Interviewer: The target is a BRO-N domain-containing protein from Campylobacter helveticus, possibly just one domain: MNKELIFQREGQEIRIIKDESGEPLFCLRDICDSLKMENPANIKNAILKEFELPILNICSFDTGYGIKEFTMITEPQLYFILMRSDKPKARDFRQWVIN

The starting binder is a nanobody, numbered sequentially rather than by an antibody scheme: QVQLQESGGGLVQSGGSLRLSCAASRNISRLKALGWYRQAPGNQRELVASIILKDYIYYVDSVKGRFTISRDIAENTVYLQMNSLNPEDTAVYYCKGIERVSGSIYDYWGKGTQVTVSS

Backbone model:
Amino acid sequence: MNKELIFQREGQEIRIIKDESGEPLFCLRDICDSLKMENPANIKNAILKEFELPILNICSFDTGYGIKEFTMITEPQLYFILMRSDKPKARDFRQWVIN
Amino acid sequence: QVQLQESGGGLVQSGGSLRLSCAASRNISRLKALGWYRQAPGNQRELVASIILKDYIYYVDSVKGRFTISRDIAENTVYLQMNSLNPEDTAVYYCKGIERVSGSIYDYWGKGTQVTVSS
């Protein structure tokens, strides 16, 4: 797995890794927190239904309190979430870097 | 900084067809997602159709098989072909786009075009 990338505005961070193909995977919790979406489970279910998937990618990170699993989404899934939002997102999303 | 302008709305009888156009002020190949929302009176906007990245296409269930989203990169235009229209499709239709510039994400909205389907 490639390095975690942190993308910041006002202390908001989005954990990003690259899969074996070099494509980015985004931590769903971090995205929902950044976009102030209160129900990540509903978002996860919408992605599973739309992309006809039984499960989403899971990645482990060391949180300083142990290794924990986090749901990761692909770049198409990220844009699906952004297109589904009826609120303006132009500058709410903090800048990030994808290696 | 992308301007989006819809056209092609109007009044049509049930069972009819319309083709909506959304012209962009800049090269649409740079947009990560493009699509159409609609808003009927008293309702919230809903995403109707979208092209995500190069070739992932989303449709809301109520329009599957009747609506087709497409784009023409040379004309900087995205289209919504709307067939077999019924009165429940009556709404203002908005074009929406998402751009990524140097790691920042921006969304853009058009001003909307009215579609009215009479029985």

Where does it sit?

Designer: Mainly against helices and loops in the target's C-terminal half. All structures and outcomes here are predicted, not measured.

Interviewer: How does the binder fare with leucine 53 to lysine, tyrosine 58 to phenylalanine and glycine 103 to valine?

Designer: It is predicted to fare worse. In CDR2, Lys53 loses leucine's contacts with target Glu75 and Tyr79. Phe58 adds target Phe51, and Val103 in CDR3 reaches target Val97 and Ile98, but the pose shifts and binder Tyr56 loses its hydrogen bond to target Glu50.

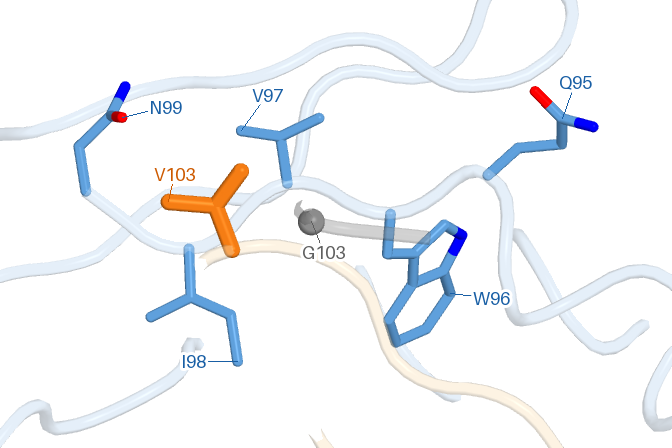
Glycine 103 to valine, old residue gray and new orange, with target Gln95 through Asn99 in blue. These views use one predicted model apiece and draw its polar contacts as dashes; the description keeps to bonds found in a majority of the models.

Interviewer: With alanine 33 to aspartate, should we expect improvement?

Designer: No, expect a steep decline. Ala33 in CDR1 rests against target Met83, and the variant cannot be placed reliably. A charge probably suits that hydrophobic spot poorly.

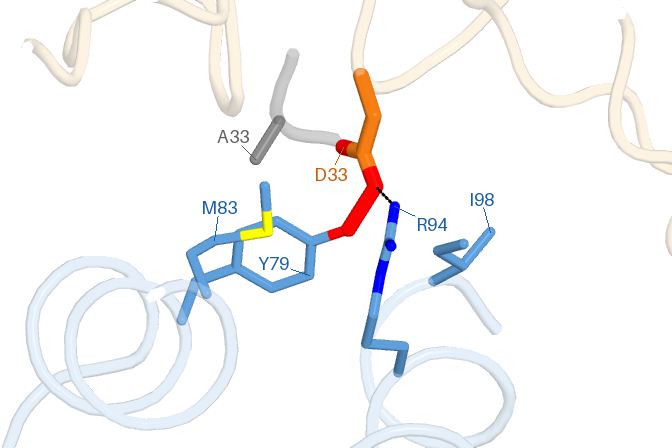
Alanine 33 to aspartate, with target Tyr79 and Met83.

Interviewer: Are leucine 53 to arginine, glycine 103 to histidine and serine 104 to asparagine beneficial together?

Designer: No, they are predicted to be detrimental. No dependable pose emerges. Losing leucine's packing against target Glu75, Pro76 and Tyr79 may contribute, but no replacement is isolated.

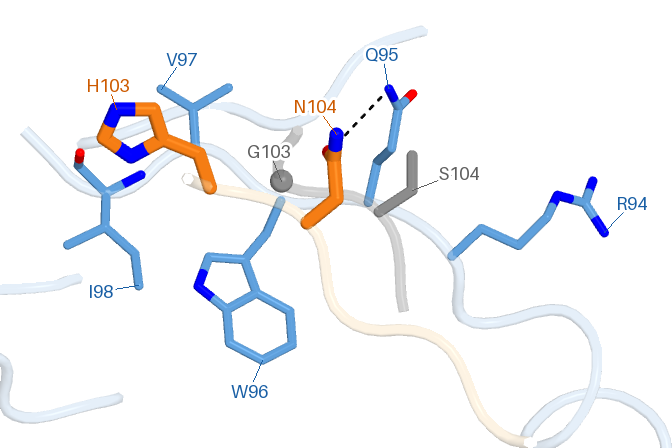
Glycine 103 to histidine and serine 104 to asparagine, with target Arg94 through Ile98.

Interviewer: Is lysine 96 to proline predicted to give a better binder?

Designer: No, a worse one. Lys96 hydrogen-bonds to the backbone of target Leu82 and Ser85; with proline, the placement is uncertain. Its ring may distort the base of CDR3.

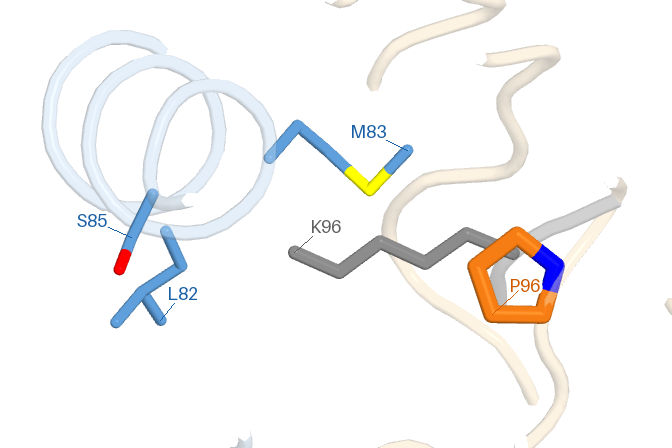
Lysine 96 to proline, overlaid on the earlier pose, with target Leu82, Met83 and Ser85.

Interviewer: Is alanine 33 to phenylalanine good or bad news?

Designer: Very bad: predicted binding suffers greatly. Alanine's contact with target Met83 gives way to an unresolved interface. Since aspartate also fails, this position probably needs something small.

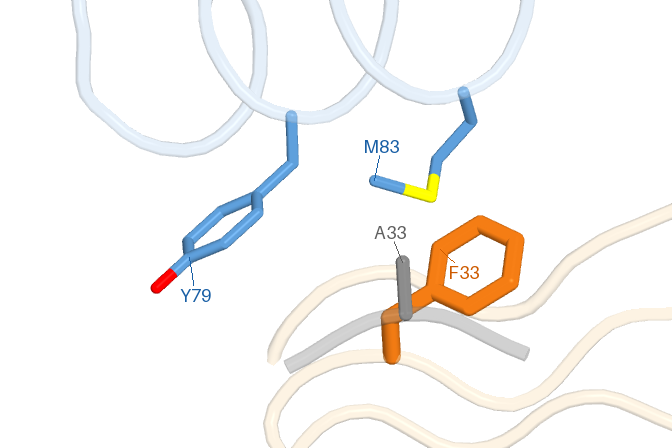
Alanine 33 to phenylalanine, with target Tyr79 and Met83.

Interviewer: How do glycine 35 to lysine, serine 102 to arginine and tyrosine 106 to serine affect the favorability of binding?

Designer: Computed favorability drops sharply, with no trustworthy pose. Gly35 grazes target Met83, while the other two lack steady contacts. Lysine may crowd the methionine, though the effects cannot be separated.

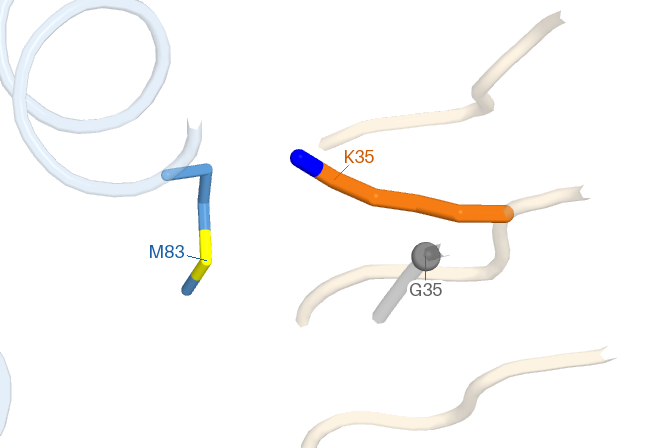
Glycine 35 to lysine, with target Met83.

Interviewer: How does leucine 34 to isoleucine with lysine 96 to threonine fare?

Designer: Better in the prediction, making this the incumbent, the design we build on. Position 34 still just brushes target Met83, and Thr96 gives up lysine's hydrogen bonds. However, binder Ile98 gains packing against target Lys89, and binder Ile105 a backbone hydrogen bond with target Arg91. The pair may let CDR3 settle differently, and lysine's bonds appear dispensable.

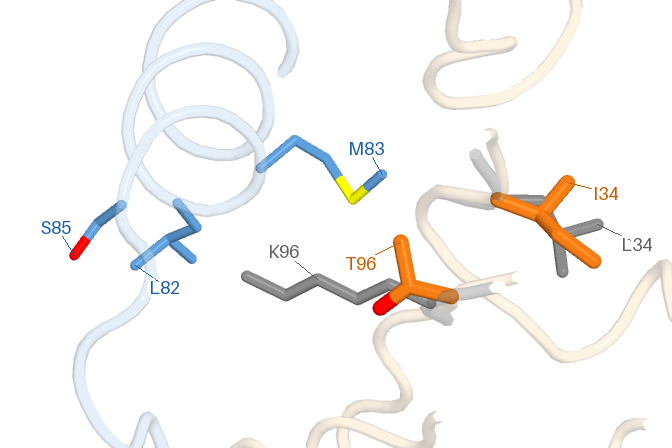
Lysine 96 to threonine and leucine 34 to isoleucine, with target Leu82, Met83 and Ser85.

Interviewer: Should we expect improvement from leucine 53 to glycine, valine 101 to isoleucine and serine 102 to arginine?

Designer: No, expect a large decline. Glycine gives up leucine's packing, and positions 101 and 102 still make no steady contact. Binder Gly103 also loses the incumbent's backbone hydrogen bond with target Phe93.

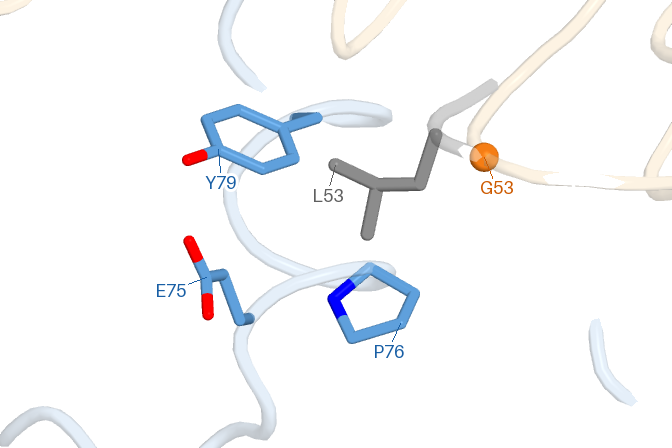
Leucine 53 to glycine, with target Glu75, Pro76 and Tyr79.

Interviewer: Can glycine 103 to tyrosine be regarded as beneficial?

Designer: No, it is modelled as detrimental. Tyrosine keeps that backbone bond and adds packing against target Phe93 and Gln95, so the contacts don't explain the decline.

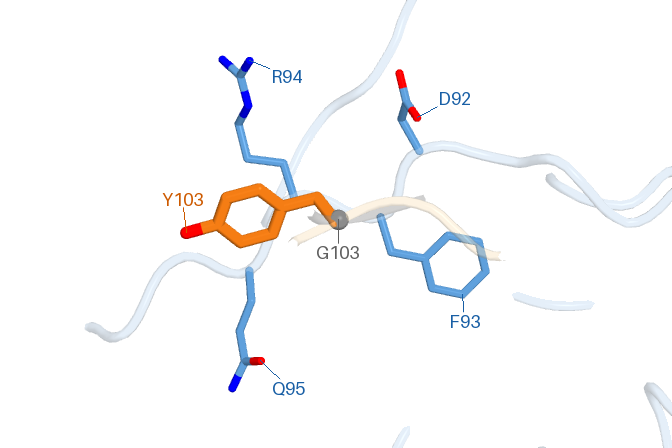
Glycine 103 to tyrosine, with target Asp92 through Gln95.

Interviewer: Is serine 104 to threonine predicted to bind better?

Designer: No, comparably, so the incumbent stays. Serine hydrogen-bonds to target Asp92 and the Arg91 backbone, whereas threonine only skims them. Those bonds seem to matter little.

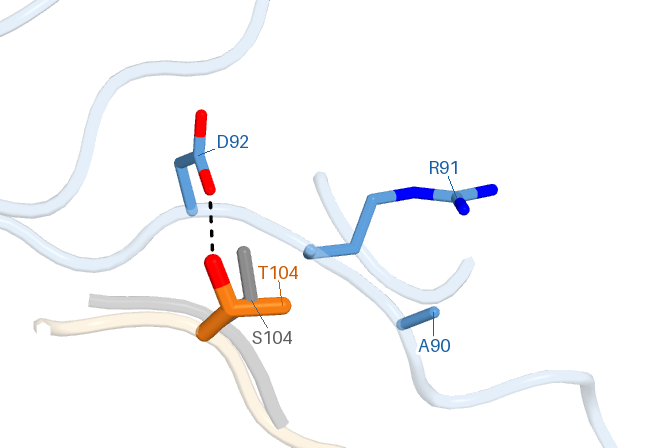
Serine 104 to threonine, with target Ala90, Arg91 and Asp92.

Interviewer: What's the news on leucine 53 to valine, arginine 100 to tyrosine and serine 104 to threonine?

Designer: Good news: predicted binding rises, and all three carry forward. Val53 keeps target Glu75 and Pro76 but releases Tyr79. Where arginine hardly engaged, Tyr100 lies against target Phe93 and Gln95 and hydrogen-bonds to the Phe93 backbone. Thr104 makes only glancing contact. The pose shifts, and binder Lys54 and Asp107 form salt bridges with target Glu23 and Arg91, respectively. The credit belongs to the combination.

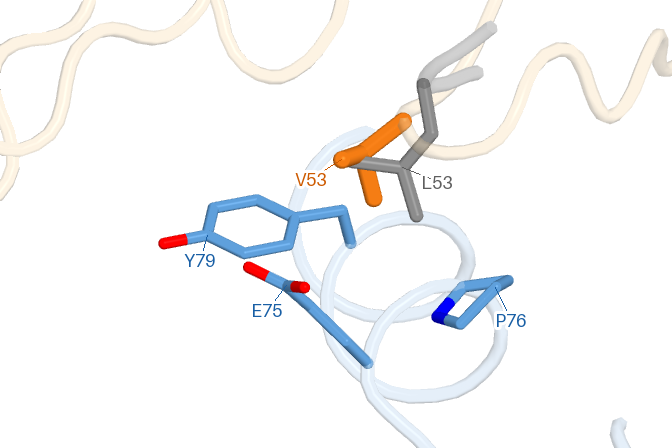
Leucine 53 to valine, with target Glu75, Pro76 and Tyr79.

Interviewer: How does tyrosine 58 to tryptophan affect the favorability of binding?

Designer: Computed favorability falls steeply. Tryptophan retains packing against target Glu50 and Phe80 and adds a hydrogen bond to Glu50. The contacts leave this unexplained, though the larger ring may fit awkwardly.

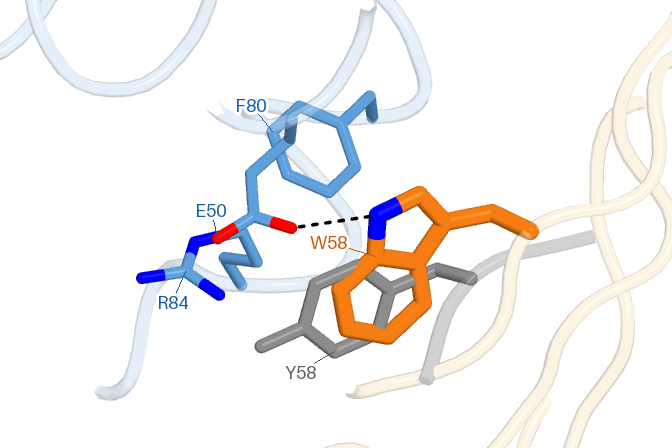
Tyrosine 58 to tryptophan, with target Glu50, Phe80 and Arg84.

Interviewer: How does the trial of glycine 103 to serine, threonine 104 to valine and tyrosine 106 to phenylalanine fare?

Designer: About equally in the prediction, so none is kept. Ser103 adds contact with target Arg94, Val104 stays peripheral, and Phe106 meets target Ala90 as tyrosine does. Binder Asp61 gains a salt bridge with target Lys49, without evident net benefit.

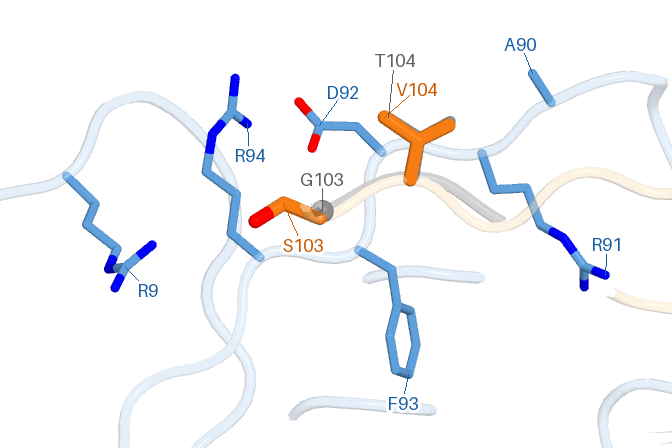
Glycine 103 to serine and threonine 104 to valine, with target Ala90 through Arg94.

Interviewer: Should lysine 32 to isoleucine with threonine 104 to glutamine improve the binder?

Designer: No, expect a severe decline, with no credible pose. Lys32 lies against target Tyr79 and forms a salt bridge with Glu75. Isoleucine cannot supply that charge, though glutamine may also be responsible.

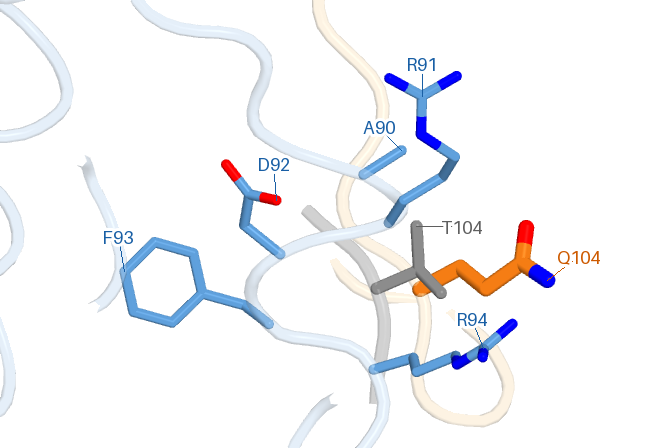
Threonine 104 to glutamine, with target Ala90 through Arg94.

Interviewer: Are lysine 32 to leucine, lysine 54 to arginine and isoleucine 105 to aspartate beneficial?

Designer: No, they are predicted to be highly detrimental, leaving the pose uncertain. Arginine preserves the charge facing target Glu23, but position 32 again loses its own, and aspartate replaces a hydrophobic partner of target Phe93. Either loss could matter.

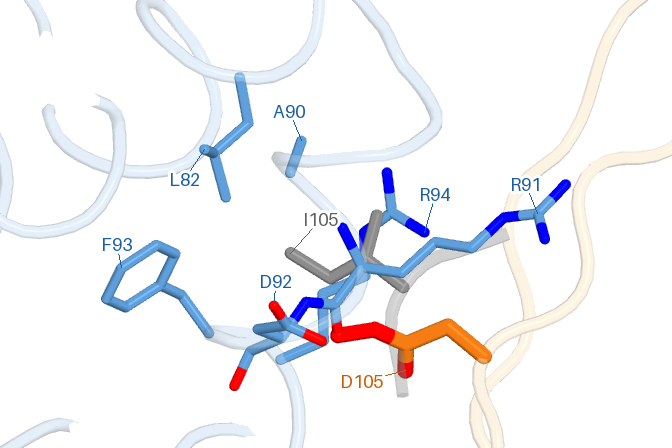
Isoleucine 105 to aspartate, with target Leu82, Arg91 and Phe93.

Interviewer: Is serine 50 to threonine with isoleucine 98 to phenylalanine predicted to bind better?

Designer: No, far worse. Position 50 still grazes target Met83, and position 98 still meets target Tyr79, Leu82 and Met83. But binder Lys32 loses its salt bridge, and Lys54 its contact with target Pro76. Extra bulk may disturb the surrounding fit.

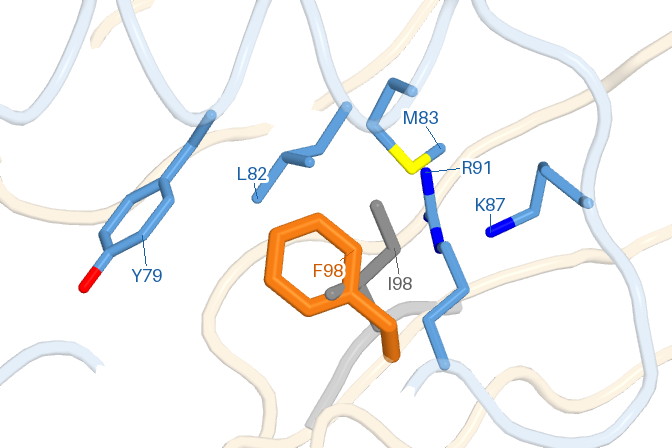
Isoleucine 98 to phenylalanine, with target Tyr79, Leu82 and Met83.

Interviewer: Is valine 53 to tyrosine good or bad news?

Designer: Bad: predicted binding suffers heavily. Tyrosine adds a hydrogen bond to target Glu75 and reaches Tyr79, but the pose shifts. Binder Ile52 and Lys54 leave target Pro76, and the bridge to target Glu23 breaks. The ring apparently gains contacts at its neighbors' expense.

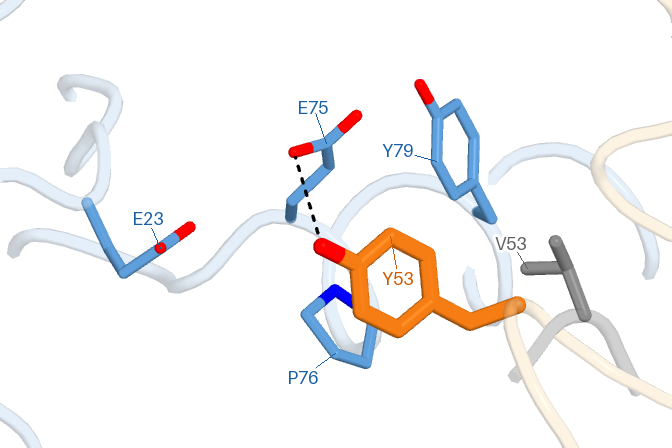
Valine 53 to tyrosine, with target Glu23, Glu75, Pro76 and Tyr79.

Interviewer: How does glycine 103 to threonine affect the favorability of binding?

Designer: Computed favorability goes up, giving a new incumbent. Threonine keeps the backbone bond with target Phe93 and adds packing against Arg94. That may help, although serine makes the same contacts in a combined trial without a gain.

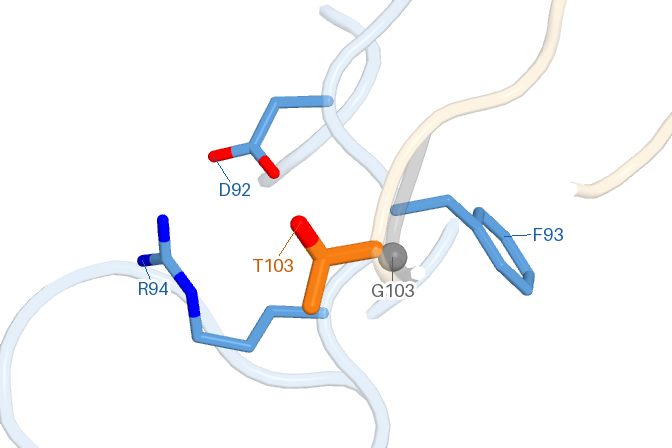
Glycine 103 to threonine, with target Asp92, Phe93 and Arg94.

Interviewer: Which design is best overall?

Designer: This one, predicted to be far better than the start, carrying Ile34, Val53, Thr96, Tyr100, Thr103 and Thr104: QVQLQESGGGLVQSGGSLRLSCAASRNISRLKAIGWYRQAPGNQRELVASIIVKDYIYYVDSVKGRFTISRDIAENTVYLQMNSLNPEDTAVYYCTGIEYVSTTIYDYWGKGTQVTVSS

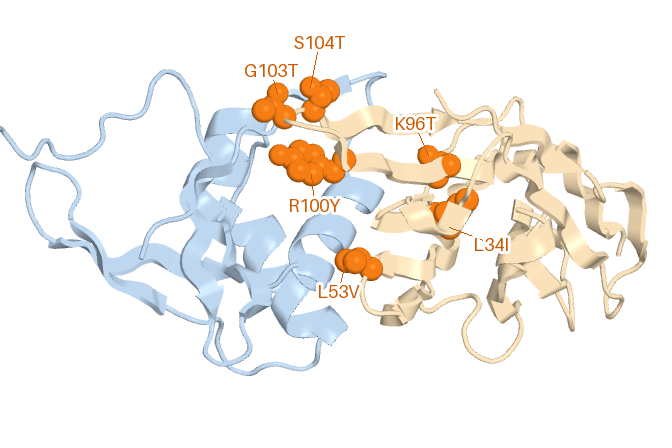
The final complex, target pale blue and binder pale orange, with changed side chains as orange spheres.

Interviewer: So what does this target want from a binder?

Designer: The predictions favor hydrophobic cover for target Tyr79, Phe80, Leu82 and Met83, supplied by the binder's small Ala33, aliphatic Leu47, Ile52 and Ile98, and aromatic Tyr37 and Tyr58. Around that patch, they favor complementary charges: binder Lys32, Lys54 and Asp107 facing target Glu75, Glu23 and Arg91, respectively. Along target Arg91 through Gln95, they favor aromatic Tyr100, compact Thr103 and hydrophobic Ile105 in CDR3, each combining packing with a hydrogen bond to the target's backbone.

They disfavor charge or bulk at binder position 33, proline at 96, tyrosine at 53 or 103, and tryptophan at 58. Combined trials also caution against removing Lys32 or stripping the side chain from position 53. Added contacts alone do not ensure better predicted binding.